Researcher: The target is an acylphosphatase from Alphaproteobacteria: MEKELSCSYLVRIEGRVQGVWYRRWTEQQAKKRDLSGWVKNLPDGAVEALVSGPESGVRQMLQDFQNGPSAAEVLSVEARECDPPAKTGFHLIKST

The starting nanobody, numbered sequentially like the target: DVQLVESGGGLVQPGGSLRLSCAASESISSFFLMAWYRQGPGEQRELVAVIFRDGITNYADSVKGRFTISRDNAKNMVYLLMSNLRPEDTAVYYCNRGFAGPWGQGTQVTVSS

Here is the predicted structure of the unmutated complex.
Amino acid sequence: MEKELSCSYLVRIEGRVQGVWYRRWTEQQAKKRDLSGWVKNLPDGAVEALVSGPESGVRQMLQDFQNGPSAAEVLSVEARECDPPAKTGFHLIKST
Amino acid sequence: DVQLVESGGGLVQPGGSLRLSCAASESISSFFLMAWYRQGPGEQRELVAVIFRDGITNYADSVKGRFTISRDNAKNMVYLLMSNLRPEDTAVYYCNRGFAGPWGQGTQVTVSS
């Protein structure tokens, strides 16, 4: 039985994206889609995330990042394929 | 290291059409997504269209209904069919297997009024 393929993407989101619940929103979306990875705020004001799992879920996450939660104003989303995360599950990472 | 080469740009009148091509040095059937971006004079590079391996597509609002992204795995090609072109579509167009670099040379599209 053929399984759905998995992929992993490292994502940088720029705009008015910190202080608008972006990390919590990302965690909620990722868990809903059974994705592993993490999300953190960057010192320059961007949000960085790693999303990994079934291709259909990663596709939806990449599309969702374009808008973010309702309070966000997303100016750009850059994403590149990367290695899968070392840990399973989805984690909020402190920027320090 | 995958090489992507854009072609098919040119000078076209408003209302015209062009088809851009993106040739890959490796099989594109293994790529999760392929995307087209564009960068106009003095502007930031913006996402235009994306096609995922499962065939789902998404478009920037500014091009919906006018542009169509497609892929031909047998020919190792990704296409952007642009219809009803406007002067604001003038840009260098890039293809990529993600939403970030490295970027190729791109192909210039100029829509002259």

Modeller: Every structure and change in binding here is computed, not measured.

Researcher: In CDR1, Phe32 contacts the target's Cys7, Tyr9, Glu55, Val58 and Arg59. In CDR3, Arg97 salt-bridges to its Glu81, while Phe99 lies against Leu62 and Val77 to Ala79, with a backbone hydrogen bond to Ala79. What affinity change is expected from F32N, R97Q and F99R together?

Modeller: A large decrease, with no reliable pose. Losing two aromatic rings and a charge pair could each contribute. The starting design remains our reference.

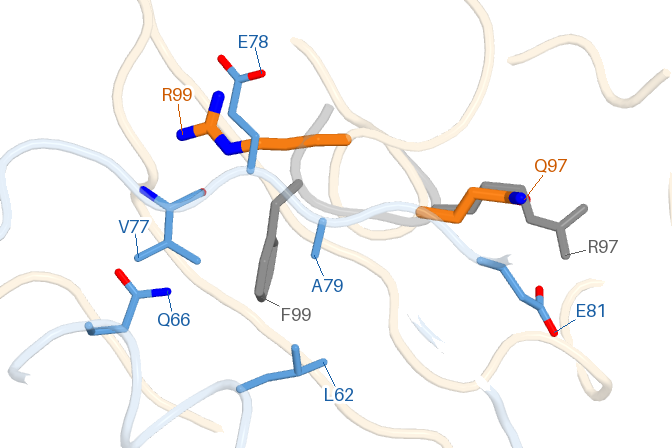
F99R and R97Q near target Leu62, Ala79 and Glu81, with old side chains gray, new ones orange and target residues blue. Throughout, dashed lines are the polar contacts of just the one model drawn; the text follows the consensus of the predictions, so the two can differ.

Researcher: Ala100 in CDR3 grazes the target's Glu78 and Ala79. Would A100Q help or hurt?

Modeller: It is predicted to hurt, leaving the pose uncertain. There may be little room for a longer side chain beside that strand.

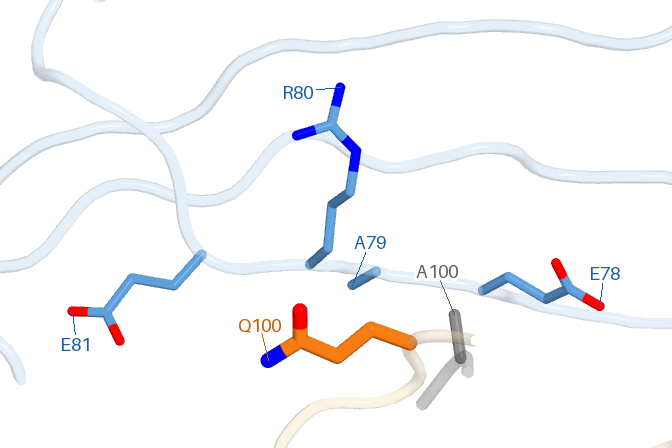
A100Q near target Glu78, Ala79 and Arg80.

Researcher: Leu33 in CDR1 rests against the target's Tyr9. Is the L33Y variant a stronger binder than the reference?

Modeller: No, it is predicted to be much weaker, without a dependable pose. A bulky ring with a hydroxyl probably fits poorly where leucine sits.

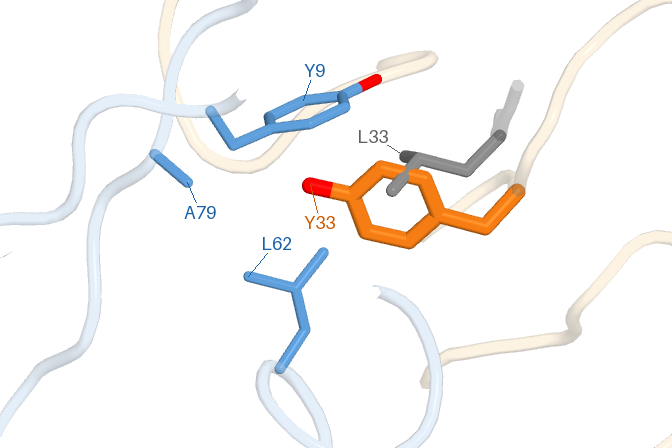
L33Y near target Tyr9, Leu62 and Ala79.

Researcher: In CDR2, Asp54 salt-bridges to the target's Arg59 and Asn58 brushes its Gln63; CDR3's Gly98 skims its Ala79. Should I prioritize D54S with N58Y and G98N?

Modeller: No, predicted binding falls steeply and the placement is unclear. Serine cannot keep the salt bridge, though the other replacements may matter too.

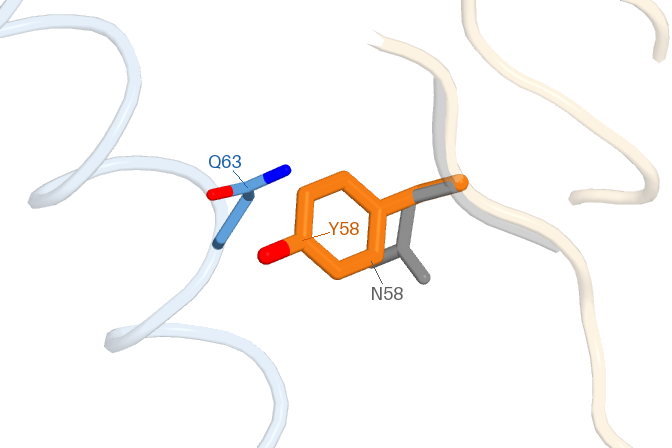
N58Y near target Gln63.

Researcher: Phe52 in CDR2 leans on Arg59 and Gln63 of the target's helix. Is binding gained or reduced with F52I?

Modeller: Greatly reduced in the prediction, with no settled pose. Isoleucine is hydrophobic too, so a broad, flat ring may be what this surface needs.

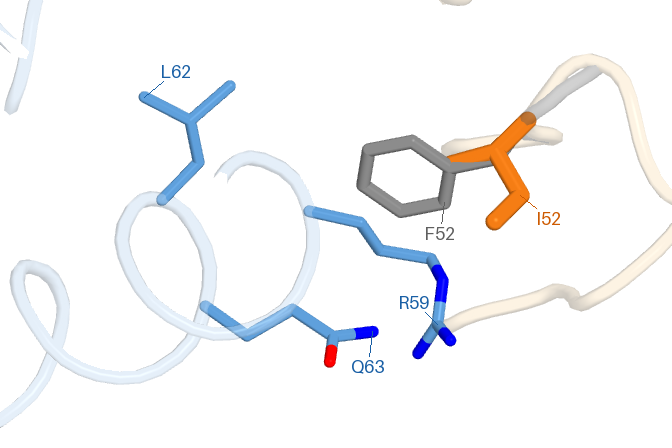
F52I near target Arg59, Leu62 and Gln63.

Researcher: Say what F52D, replacing the same ring beside the target's Arg59, does to the interaction.

Modeller: It loosens the modelled interaction sharply, again leaving no clear pose. Any attraction to the arginine apparently cannot make up for the ring.

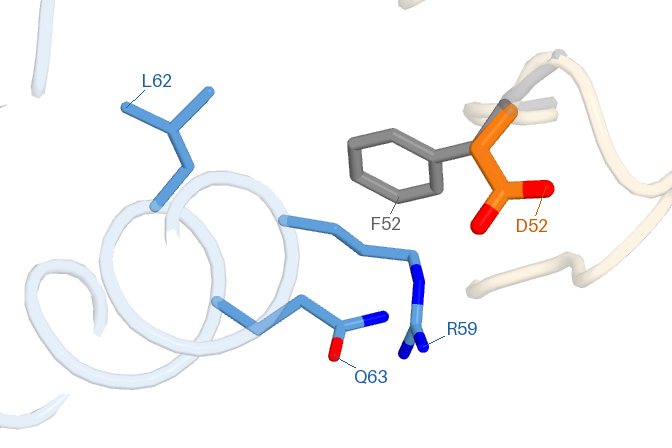
F52D near target Arg59, Leu62 and Gln63.

Researcher: Phe32 spans the target's Cys7, Tyr9 and helix, Phe52 meets that helix, and Phe99 bridges its Leu62 and the Ala79 strand. What affinity change is expected from F32P, F52W and F99L?

Modeller: A large increase, making this the reference. Pro32 contacts the target's Cys7, Tyr9 and Glu81, Trp52 covers Arg59 and Leu62, and Leu99 keeps the backbone bond to Ala79. The binder's Arg53 adds a hydrogen bond to the target's Ser6 backbone and contact with Glu55, while Ala100 meets the target's Arg80. The loops may seat better, but no single replacement can be credited.

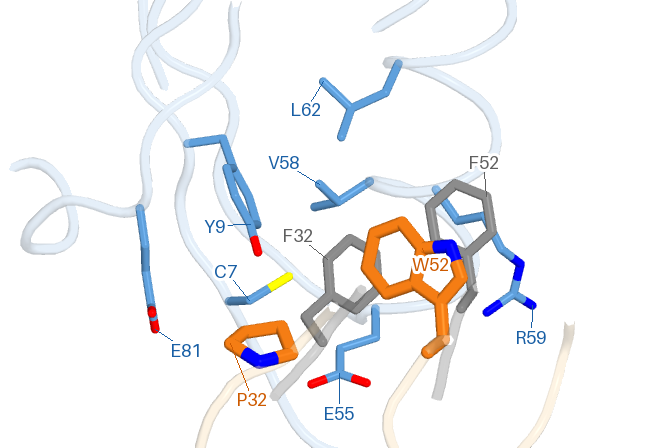
F32P and F52W near target Cys7, Tyr9, Arg59 and Leu62.

Researcher: Arg53 in CDR2 touches the target's Leu5, bonds to Ser6 and pairs with Glu55. Asp54 pairs with its Arg59, and CDR3's Pro102 grazes its Arg80. Would R53K, D54E and P102Y help or hurt?

Modeller: They are predicted to hurt badly, with no trustworthy pose. Both charges survive, so side-chain geometry may matter, or the tyrosine may be responsible.

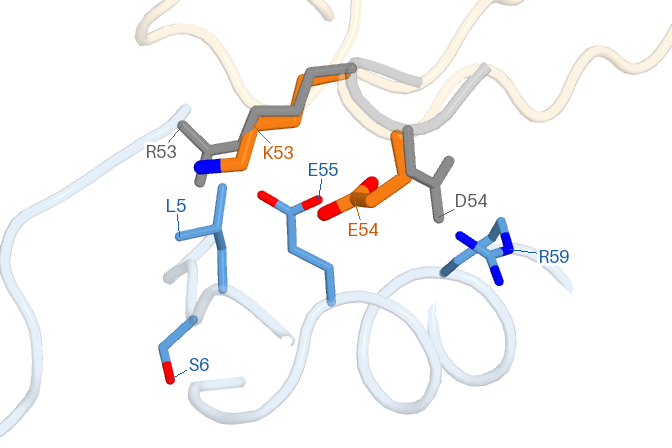
R53K and D54E near target Ser6, Glu55 and Arg59.

Researcher: Ala100 now sits against the target's Glu78 and Arg80. Is the A100G variant a stronger binder?

Modeller: Yes, predicted stronger, and it becomes the reference. Gly100 only brushes the target's Glu78, and Gly101 loses a backbone hydrogen bond to its Arg80. However, Trp52 reaches the target's Val58 and Leu99 its Glu78. Removing the methyl group may let neighbouring residues settle closer.

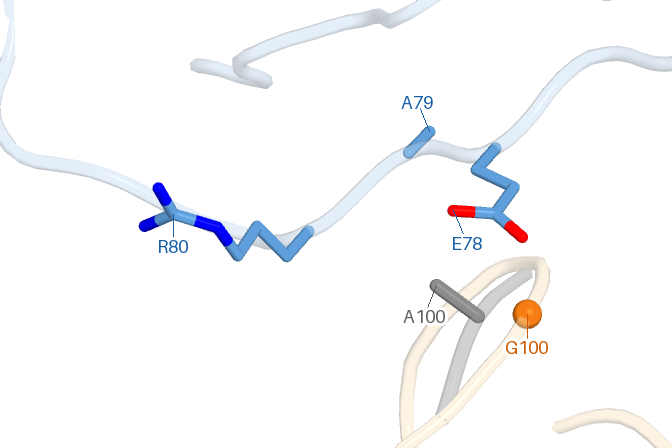
A100G near target Glu78, Ala79 and Arg80.

Researcher: Trp52 covers the target's Val58, Arg59 and Leu62, and CDR2's Ile56 also touches that arginine. Leu99 contacts the target's Leu62, Glu78 and Ala79. Should I prioritize W52F, I56T and L99F?

Modeller: No, expected binding drops heavily and the pose is unresolved. Both phenylalanines appear in the starting design, so they may suit these altered loops less well, or threonine may cover the arginine poorly.

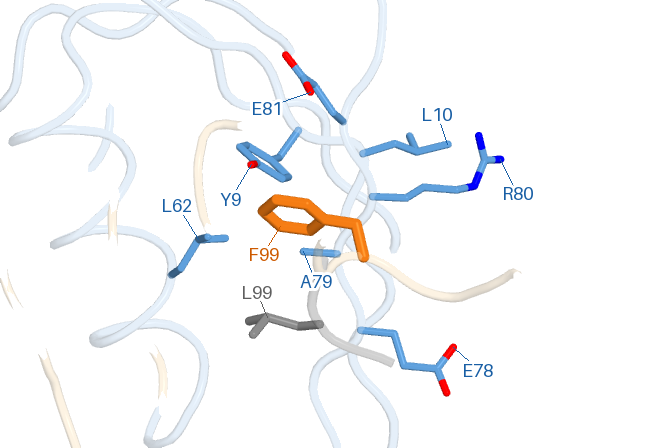
L99F near target Tyr9, Leu62 and Ala79.

Researcher: Leu99 also keeps that backbone bond to the target's Ala79. Is binding gained or reduced with L99R?

Modeller: Strongly reduced in the model, which finds no convincing pose. A charge is probably unwelcome against the target's nonpolar Leu62 and Ala79.

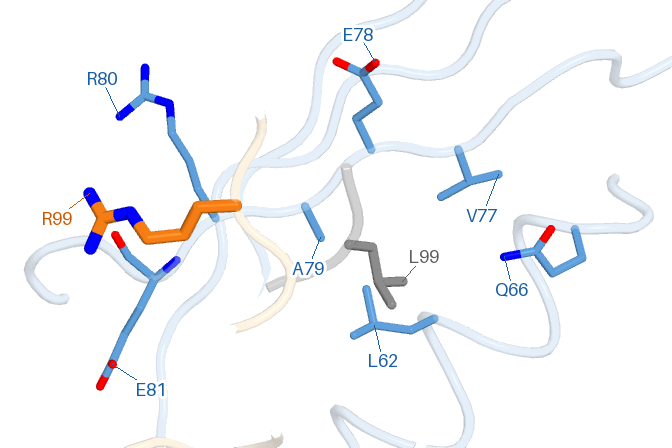
L99R near target Leu62, Glu78 and Ala79.

Researcher: Leu33 now has a backbone hydrogen bond to the target's Tyr9 as well as resting on it. Arg53 holds the target's Ser6 and Glu55, and Leu99 its Leu62 and Ala79. Say what L33I, R53V and L99F do.

Modeller: They loosen the predicted interaction greatly, leaving the placement in doubt. Valine cannot make arginine's polar contacts, but its share of the loss is unknown.

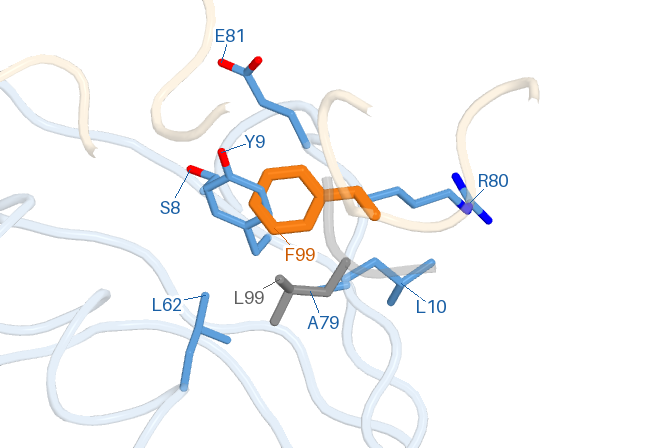
L99F near target Tyr9, Leu62 and Glu81.

Researcher: What affinity change is expected from L33I alone, beside the target's Tyr9?

Modeller: A decrease. Ile33 still touches the tyrosine but loses the backbone hydrogen bond. Branching next to the main chain may shift the loop.

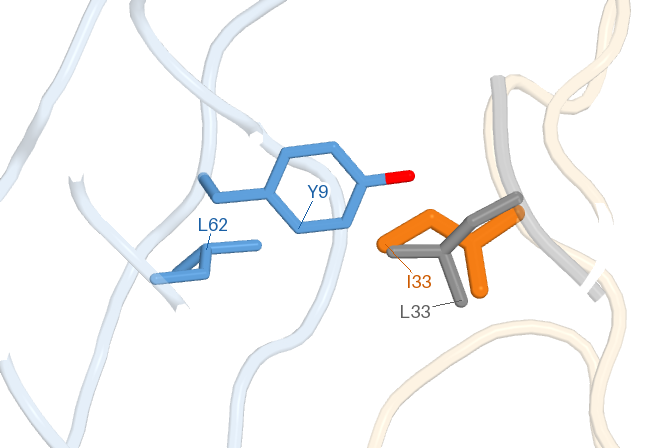
L33I near target Tyr9 and Leu62.

Researcher: Trp52 lies along the target's helix, Gly98 skims its Ala79, and Leu99 bonds to that alanine. Would W52L, G98V and L99I help or hurt?

Modeller: They are expected to hurt severely, with no credible pose. Losing the ring or crowding CDR3 with two beta-branched residues could explain it.

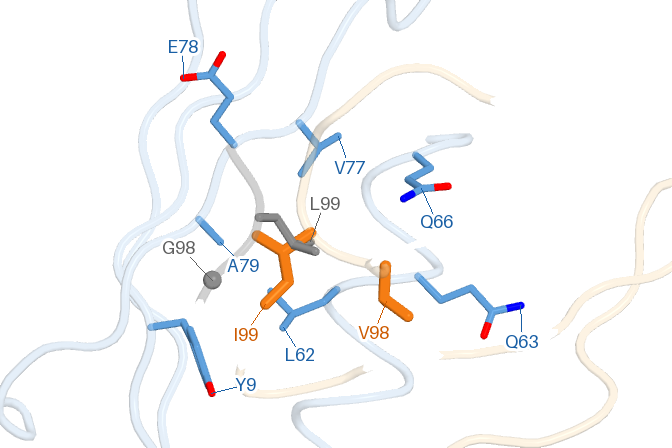
L99I and G98V near target Tyr9, Leu62 and Ala79.

Researcher: Leu99 reaches from the target's Ala79 across to Leu62. Is the L99V variant a stronger binder?

Modeller: No, far weaker by prediction, and its pose is unreliable. Valine may be too short to span the strand and helix as leucine and phenylalanine can.

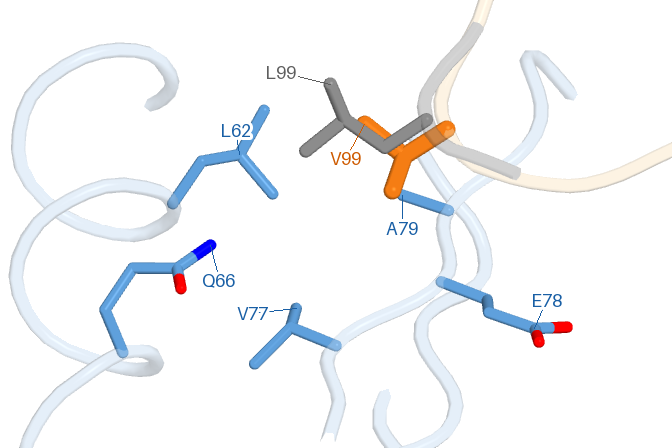
L99V near target Leu62, Val77 and Ala79.

Researcher: Ile56 touches the target's Arg59, Asn58 brushes its Gln63, and Arg97 pairs with its Glu81. Should I prioritize I56Q, N58H and R97H?

Modeller: No, computed binding falls a long way. The binder shifts, and none of the new residues holds a consistent target contact. Losing the salt bridge and a hydrophobic contact together may unseat it.

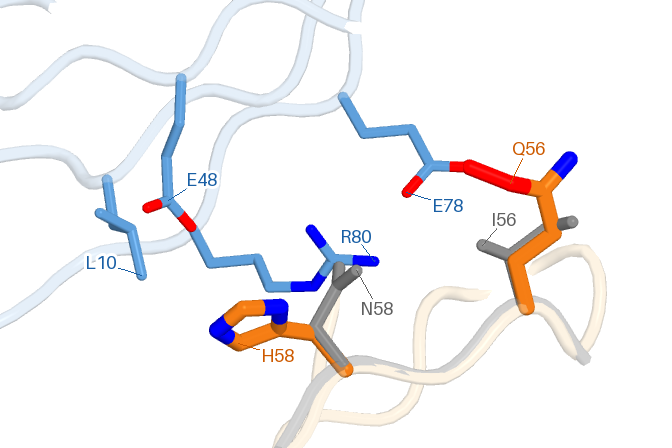
I56Q and N58H, with target Leu10, Glu48, Glu78 and Arg80.

Researcher: Gly100 only just meets the target's Glu78. Is binding gained or reduced with G100K?

Modeller: Much reduced in the prediction, with no firm pose despite the nearby acid. As with glutamine, a long side chain probably lacks room.

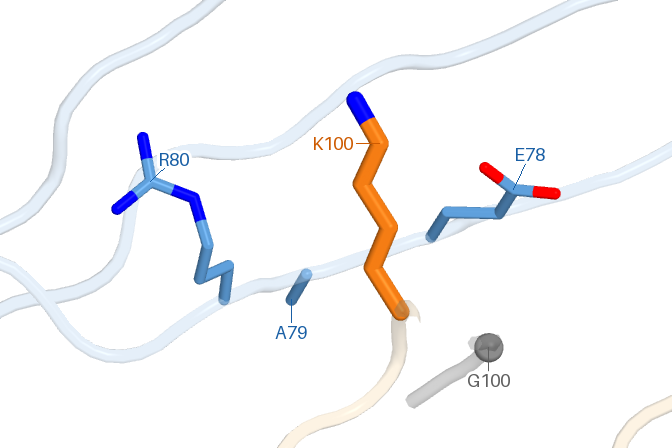
G100K near target Glu78, Ala79 and Arg80.

Researcher: Gly98 makes only glancing contact with the target's Ala79. Say what G98Q does.

Modeller: It tightens the modelled interaction and is kept. Gln98 lies against the target's Arg80 and hydrogen-bonds to the Glu81 backbone. That added hold on the strand likely outweighs Trp52 losing the target's Val58 and Leu99 losing its Glu78.

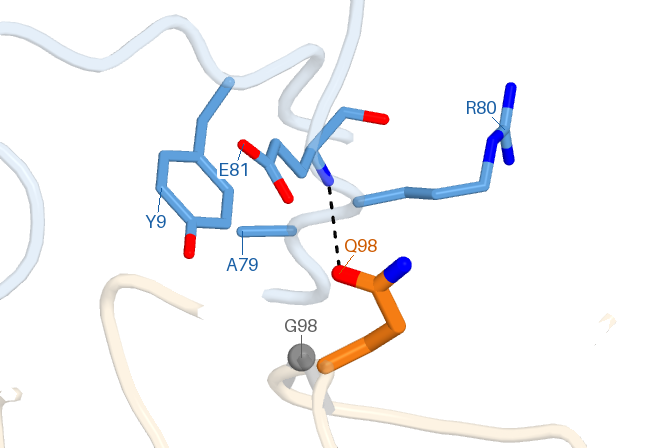
G98Q near target Ala79, Arg80 and Glu81.

Researcher: Which design is best overall?

Modeller: The one carrying F32P, F52W, G98Q, F99L and A100G, predicted to bind far better than the start, with a confidently modelled interface: DVQLVESGGGLVQPGGSLRLSCAASESISSFPLMAWYRQGPGEQRELVAVIWRDGITNYADSVKGRFTISRDNAKNMVYLLMSNLRPEDTAVYYCNRQLGGPWGQGTQVTVSS

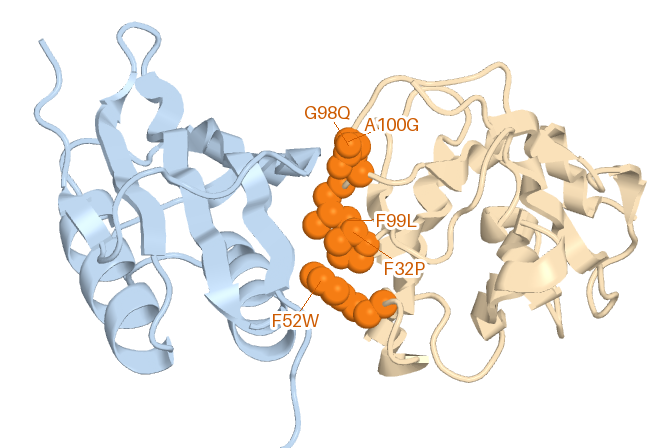
The final complex, target pale blue and binder pale orange, with side chains that differ from the start as orange spheres.

Researcher: What does this target want from a binder?

Modeller: On its helix, the predictions favor a large aromatic at binder position 52, covering the target's Arg59 and Leu62. Along its Ala79 strand, they favor glutamine at 98, leucine at 99 with its backbone hydrogen bond, and glycine at 100. Against its Tyr9, they favor leucine at 33, accompanied by Pro32.

The best design also keeps salt bridges from Arg53, Asp54 and Arg97 to the target's Glu55, Arg59 and Glu81 respectively, with Ile56 against its Arg59 and Asn58 hydrogen-bonded to its Gln63. These positions, like 32, change only in combinations, so their individual importance is less certain.

The predictions argue against isoleucine or aspartate at 52, tyrosine or isoleucine at 33, arginine or valine at 99, and long side chains at 100.